Biochemist: The target is YopX protein, with this sequence: MRIVNKQEFYKLPKGTLFAKYEPIIFDGLCIKYQNTYNHKNEPIDYVYESLLGNVDCESSEHFGDILFEAEENGNSFKLDFDCIERDGCYDDEELFAVYEKEDVVKFIRKLNFCKSILEQE

The starting minibinder is: SPLREAKRLLDEEVDAVKKEYPGVKASFRRTPDAPPYIDEADGFINISVAVGGYYLKATLYNPDDNQ

A model of the two together, with the target as the first chain:
């Protein structure tokens, strides 16, 4: 794993697995997509997807209602793993924890273990 | 409540965008802190609202344009 600054992060390809880094905290788990650019063709923002998933909902009211029911009644709810987000914070000092090849391989092995548990009778 | 008002404001802005661009998908999240704003970059519209310490955000985009 590497901690990179935002200028280095913009050079990373689509499909880069990362967390936001708030020293010494890893915040979230995300897939990097494209950068967004200013009028000078300089990268100023980025697009990503959360692998923790978004709540499958139609509005912010619906989002709130789903989570409230889950808290109060233990209701199960759907996640949406096709939700793209643009950061839009424009923080030039932002740091990123970037998963390297071996990190991703180990993570997949752990997810396969989790899946095997759910497949038990 | 401030949270209910924040949701109402965000959904009003999202609905206005969906009316103009019916093919957009919206994702919703709470943010730690963000000033109220609306901006667009490369087809990704961000809408942020803040009411009484509640910070809500949506990203809207056409999924067919970002294949």
């Amino acid at each position: 794993m590497r901690i990179v600054n935002k200028q280095e992060f913009y050079k990373l390809p689509k499909g880069t697995l990362f967390a936001k880094y708030e020293p010494i905290i890893f915040d979230g788990l995300c897939i990097k997509y494209q950068n967004t650019y200013n009028h000078k063709n300089e990268p100023i923002d980025y697009v990503y997807e959360s692998l923790l998933g978004n709540v499958d909902c139609e509005s912010s009211e619906h989002f709130g209602d789903i989570l409230f029911e889950a808290e109060e009644n233990g209701n199960s709810f759907k996640l949406d793993f096709d939700c793209i987000e643009r950061d839009g914070c424009y923080d030039d000092e932002e740091l990123f924890a970037v998963y390297e090849k071996e990190d991703v391989v180990k993570f997949i092995r752990k997810l396969n273990f989790c899946k095997s548990i759910l497949e038990q009778e | 409540s401030p949270l209910r008002e924040a949701k109402r404001l965000l959904d009003e802005e999202v609905d206005a965008v969906k009316k103009e661009y019916p093919g957009v998908k919206a994702s919703f999240r709470r943010t730690p802190d963000a000033p109220p704003y609306i901006d667009e970059a490369d087809g990704f519209i961000n809408i942020s609202v803040a009411v009484g310490g509640y910070y809500l955000k949506a990203t809207l985009y056409n999924p067919d344009d970002n294949q």

Structural biologist: All the structures and binding effects we discuss are computed predictions, not measurements.

Biochemist: Step 1 is L10I/A41F/A50Q. Binder L10, in the helix, touches target S60; A41, in strand 2, meets target T36 and R86; A50, in strand 3, has no steady contact. What happens?

Structural biologist: The design ranks higher and becomes the reference. F41 extends its reach to target N38, I44 and Y90, while I10 only grazes S60 and Q50 stays uninvolved. The ring plausibly covers surface that alanine leaves bare, but no single mutation can take the credit.

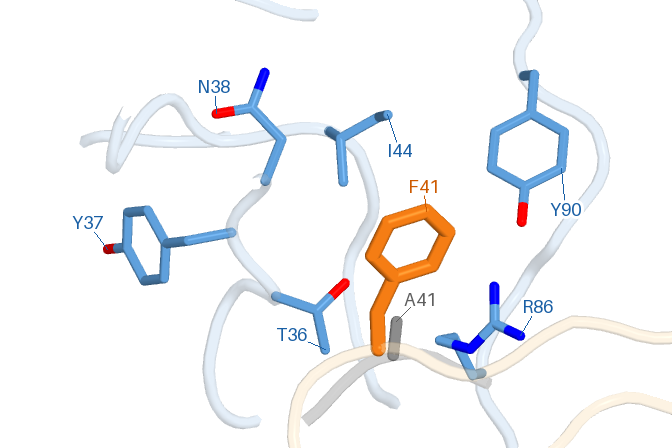
A41F near target T36, I44, R86 and Y90, with the old side chain gray, the new one orange and target residues blue. Dashes in these pictures mark polar contacts in a single prediction; the description keeps to bonds found in a majority of the models.

Biochemist: Step 2 is T59P, in strand 4. The threonine lies against target E85 and R86 and hydrogen-bonds to the R86 backbone.

Structural biologist: It ranks far lower, with no reliable bound arrangement. Proline lacks both the hydroxyl and the backbone NH, so it probably disrupts the contact and the strand itself.

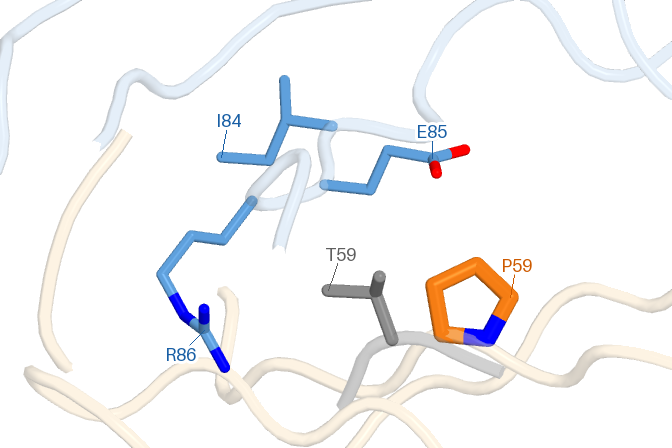
T59P beside target I84, E85 and R86.

Biochemist: Step 3 tries D11E. This helix aspartate rests on target S59 and S60 and hydrogen-bonds to the backbone of S60 and E61.

Structural biologist: That ranks lower. Glutamate keeps those contacts and even adds hydrogen bonds to the serines, but binder R29 and Y37 lose backbone bonds to target R86 and G88. The extra length may nudge the binder out of position.

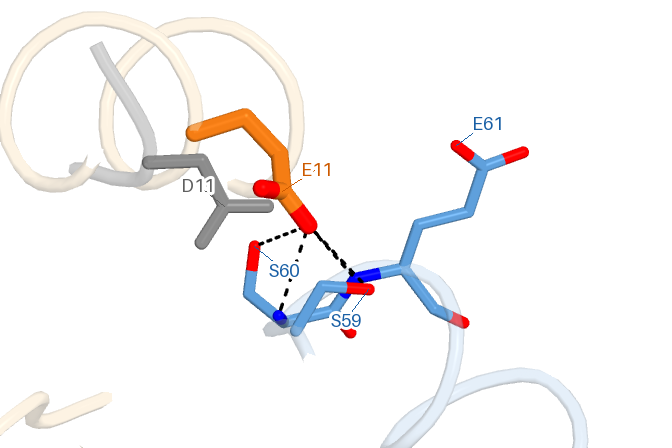
D11E with target S59, S60 and E61.

Biochemist: What about F28Y in step 4? The strand 1 phenylalanine sits against target S59 and S60.

Structural biologist: The ranking hardly moves, so F28 stays. Tyrosine keeps that packing and adds contact with target C57 and a backbone hydrogen bond with N54. The shared ring seems to be what counts.

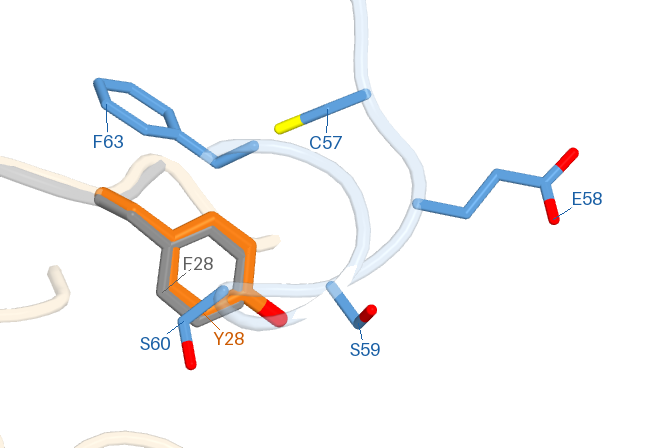
F28Y next to target C57, S59, S60 and F63.

Biochemist: Step 5 is K25M, also in strand 1. The lysine forms a salt bridge with target D80 and a hydrogen bond to the D82 backbone.

Structural biologist: This one ranks much lower, and its placement on the target is uncertain. Methionine has similar length but no charge or side-chain donor, which suggests this acidic loop needs the amino group.

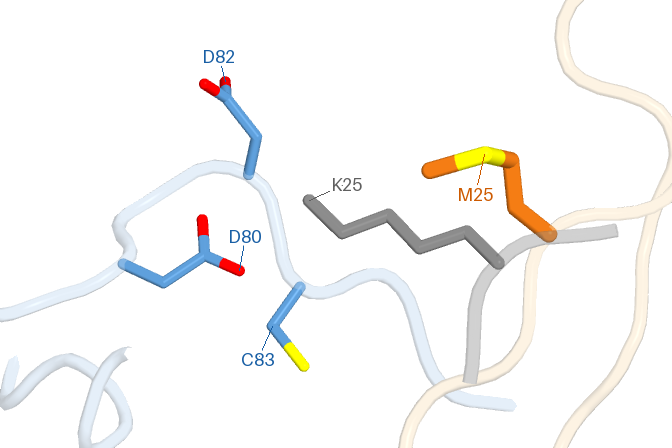
K25M facing target D80, D82 and C83.

Biochemist: In step 6, N46F replaces a strand 3 asparagine that touches target R86 and hydrogen-bonds to its backbone.

Structural biologist: The variant ranks far lower and yields no trustworthy complex. A phenyl ring cannot replace the amide's hydrogen bond and probably crowds the target loop.

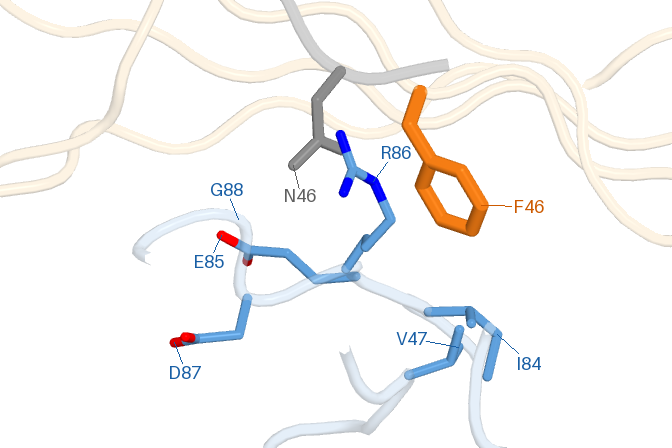
N46F by target E85, R86 and D87.

Biochemist: Step 7 is E40W, in strand 2, where the glutamate only brushes target R86.

Structural biologist: It ranks lower. Tryptophan makes no more of that contact, and binder K57 loses a hydrogen bond to the target G88 backbone. The contacts don't clearly explain the drop.

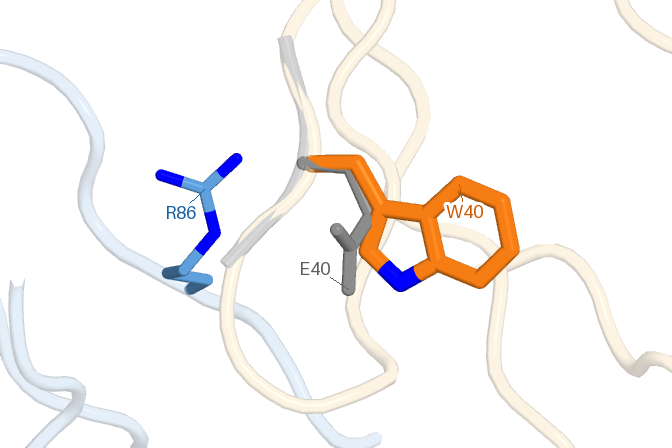
E40W near target R86.

Biochemist: Step 8 combines R29P/F44D/Y61Q. Binder R29, in strand 1, pairs with target E85 and bonds to the R86 and D87 backbone. F44, in strand 3, contacts target Q34, V47, I84 and R86. Y61, in strand 4, covers target I84 and bonds to the D82 and I84 backbone.

Structural biologist: Together they rank far lower, without a dependable binding mode. A salt bridge partner and aromatic rings disappear while proline enters a strand. Any of these could be responsible.

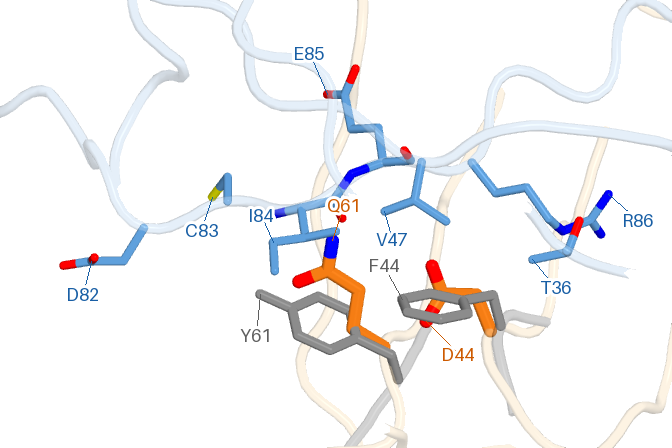
F44D and Y61Q, laid onto the earlier design's pose, near target V47, D82, I84 and R86.

Biochemist: Step 9 is K7F. In the reference, this helix lysine touches target S60.

Structural biologist: Phenylalanine ranks higher and is carried forward. It spreads across target S60, E61 and G64, and makes a backbone hydrogen bond with S60. Binder L3 now meets target F68, and R4 pairs with target D65. Glycine leaves room on the target helix, so a flat ring probably helps seat the helices together.

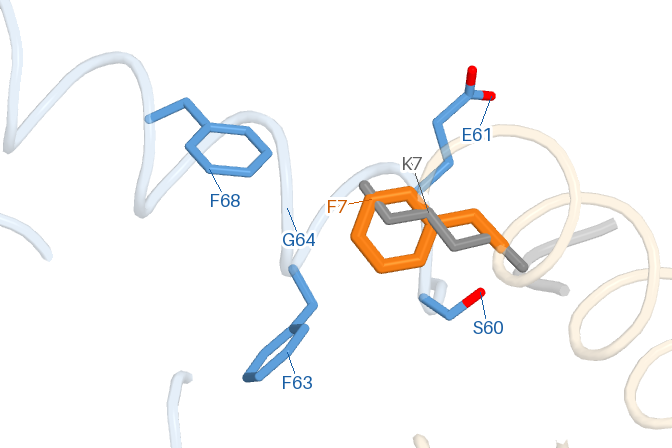
K7F against target S60, E61, G64 and F68.

Biochemist: Step 10 is D11N/F41L/L56Y. Binder D11 holds the target S59 to E61 stretch, F41 lies on target T36 and I44, and L56, in strand 4, touches target F63.

Structural biologist: The combination ranks lower. N11 still bonds to target S60 but loses the backbone bonds to S60 and E61. L41 still reaches target T36 and I44, and Y56 has no steady partner. Weaker anchoring at position 11 is a possible cause, though it isn't isolated.

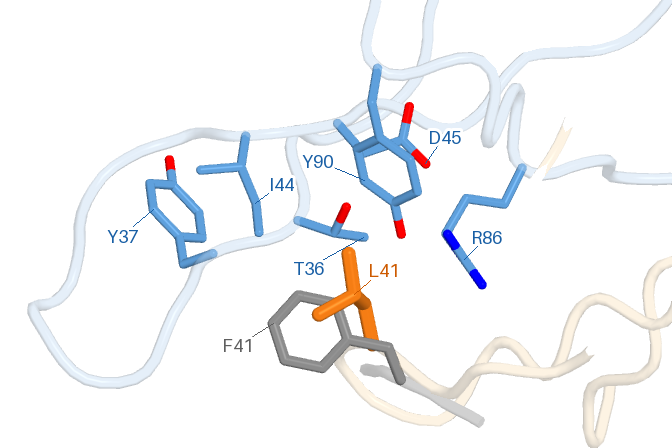
F41L among target T36, I44, R86 and Y90.

Biochemist: And I38V, step 11? That strand 2 isoleucine has no lasting contact with the target.

Structural biologist: It ranks about level, and the reference is unchanged. Valine makes no steady contact either. Binder D33 loses its salt bridge to target K20, apparently at little cost.

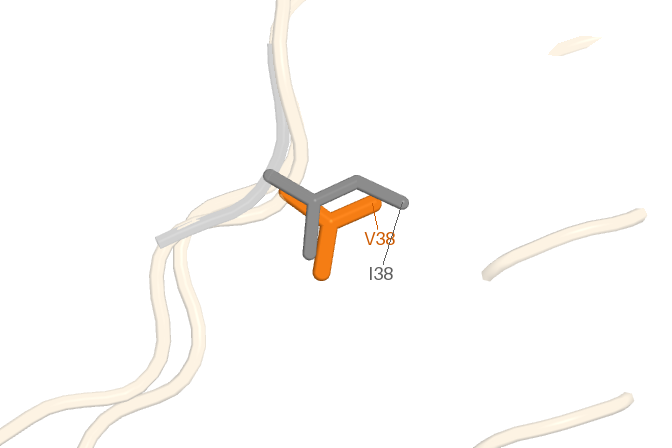
I38V, with no target residue close enough to be drawn.

Biochemist: Step 12 is F28N. By now the binder's ring contacts target C57, S59, S60 and F63.

Structural biologist: Asparagine ranks lower and holds none of those contacts. Since tyrosine is tolerated, the likely requirement is a ring large enough to span this patch.

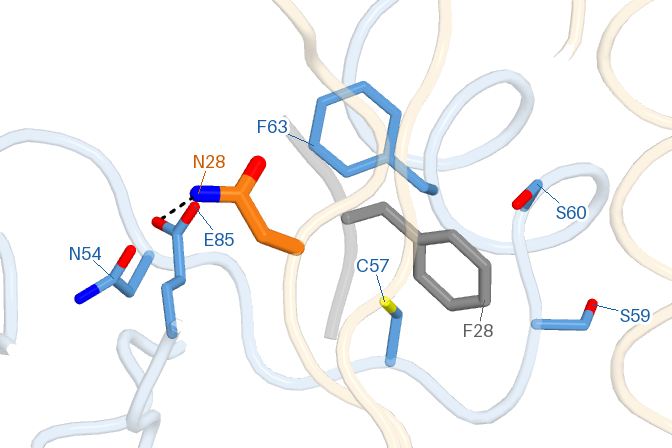
F28N near target C57, S59, S60 and F63.

Biochemist: Step 13 tests F44P alone. The binder's phenylalanine lies over target V47, I84, E85 and R86.

Structural biologist: The result is a lower rank. Proline retains target V47 and R86, with a backbone hydrogen bond to the latter, but loses I84 and E85. It probably covers too little of this partly hydrophobic surface and may strain the strand.

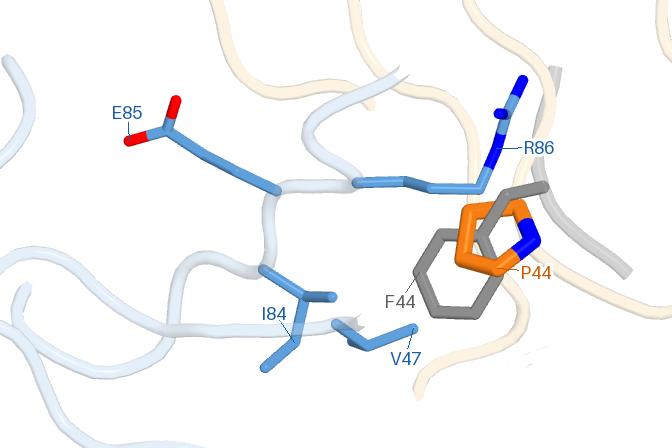
F44P beside target V47, I84, E85 and R86.

Biochemist: Step 14 is K25R, at the lysine that engages target D80 and the D82 backbone.

Structural biologist: It ranks lower, although arginine preserves the salt bridge and the hydrogen bond. The contacts don't account for that. Positive charge appears to avoid the collapse seen with methionine, but lysine's smaller tip may fit better.

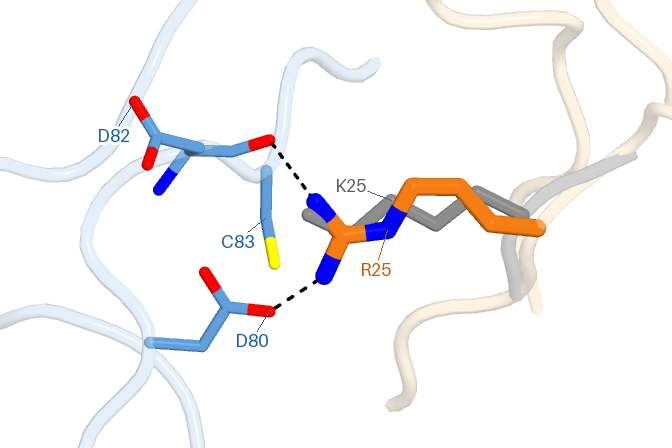
K25R facing target D80, D82 and C83.

Biochemist: Step 15 is D11R. The binder's aspartate bonds to target S60 and the S60 and E61 backbone, while sitting near E61's like charge.

Structural biologist: The design ranks far lower. Arginine touches target S60 and E61 and keeps a backbone bond to E61, but loses the bonds to S60. Binder F7 also loses S60. Backbone NH groups at the start of a helix suit a short, negative acceptor, which would explain aspartate's advantage despite the nearby charge.

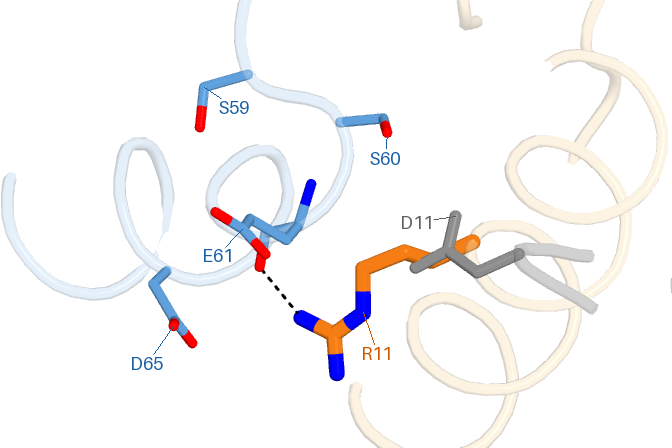
D11R with target S59, S60, E61 and D65.

Biochemist: Step 16 takes L56Y by itself. The binder's leucine touches target F63.

Structural biologist: This ranks higher and becomes the reference. Tyrosine keeps the F63 contact, binder F7 now reaches F63 too, and binder R4 gains a salt bridge with target E61. A small aromatic cluster may be forming. The drop in step 10 therefore probably stems from the accompanying mutations, or from their combination with this one.

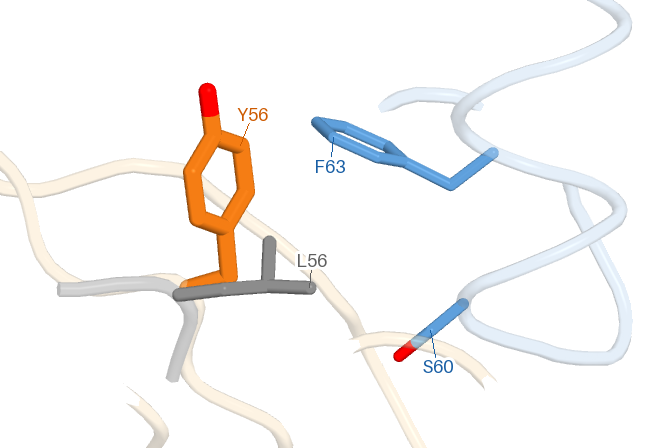
L56Y next to target S60 and F63.

Biochemist: Step 17 is F7W. The binder's phenylalanine covers target S60, E61, F63 and G64.

Structural biologist: The two rank about equally, so F7 remains. Tryptophan trades target F63 for F68, and binder R4 loses some packing. The larger ring seems to shift the contact without improving it.

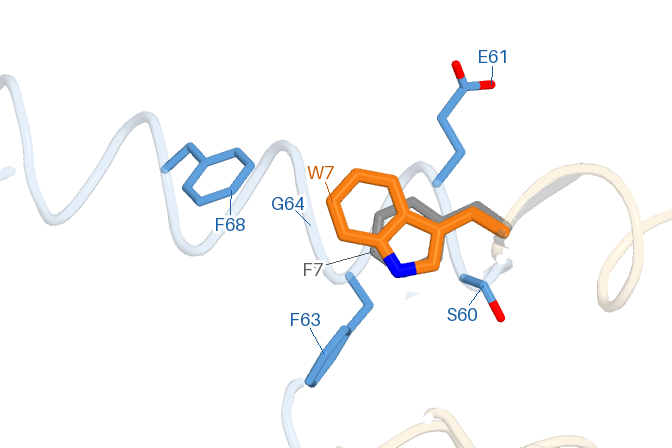
F7W against target S60, E61, F63, G64 and F68.

Biochemist: Step 18 is I10L/Y21N/F41A. Binder I10 touches target S60, Y21 is in a loop without steady target contact, and F41 rests on target T36 and I44.

Structural biologist: That ranks far lower. L10 still touches S60 and N21 remains uninvolved, but A41 loses T36 and I44, keeping only target R86. This fits step 1 in suggesting that bulk at position 41 helps, though neither step isolates it, and Y21 could matter to the binder's fold.

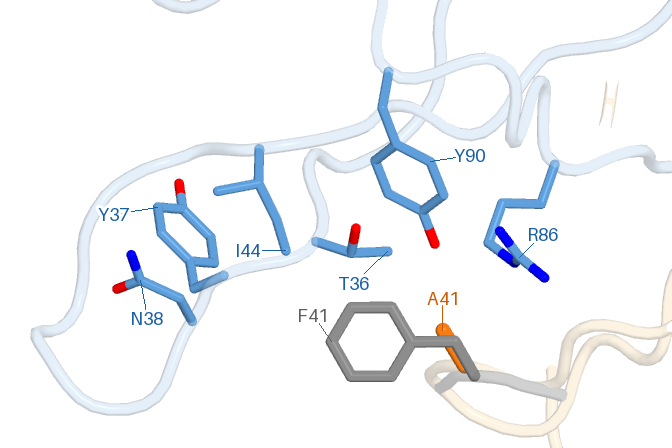
F41A near target T36, I44, R86 and Y90.

Biochemist: Which design is best overall?

Structural biologist: The reference from step 16, carrying K7F/L10I/A41F/A50Q/L56Y. It ranks far higher than the start and has a confidently predicted interface. Its sequence is: SPLREAFRLIDEEVDAVKKEYPGVKASFRRTPDAPPYIDEFDGFINISVQVGGYYYKATLYNPDDNQ

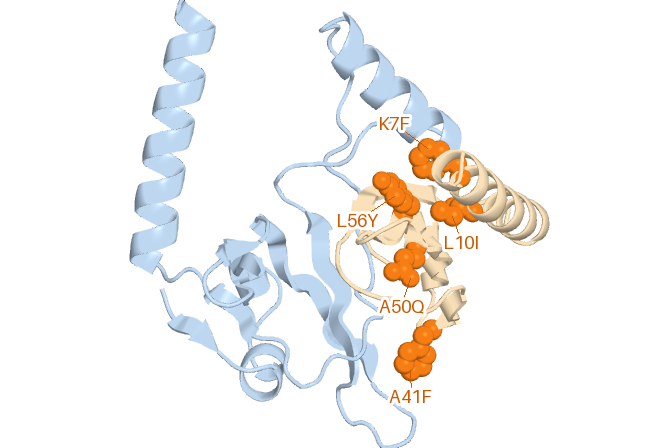
The whole final complex, with the target pale blue, the binder pale orange and side chains that differ from the start as orange spheres.

Biochemist: So what does this target want from a binder?

Structural biologist: Around the target helix beginning at S60, the predictions favor aromatic rings: phenylalanine or tryptophan at binder position 7, phenylalanine or tyrosine at 28, and tyrosine at 56. They also favor the short aspartate at 11, bonded to the start of that helix.

Along the target stretch from D80 to R86, they favor binder K25 for the salt bridge, N46 and T59 as compact polar residues, and F44 over target V47 and I84. Binder F41, against target T36 and I44, and R29 and Y61 also look worth keeping, although they are only changed alongside other residues.

The predictions argue against proline in the contacting strands, lengthening D11 or reversing its charge, replacing K25 even with arginine, and shrinking the rings at 28 and 44. Added bulk is favored where it finds target surface to cover, as at binder position 7, but not at 40, where it finds almost none, or at 46, where it replaces a hydrogen-bonding amide.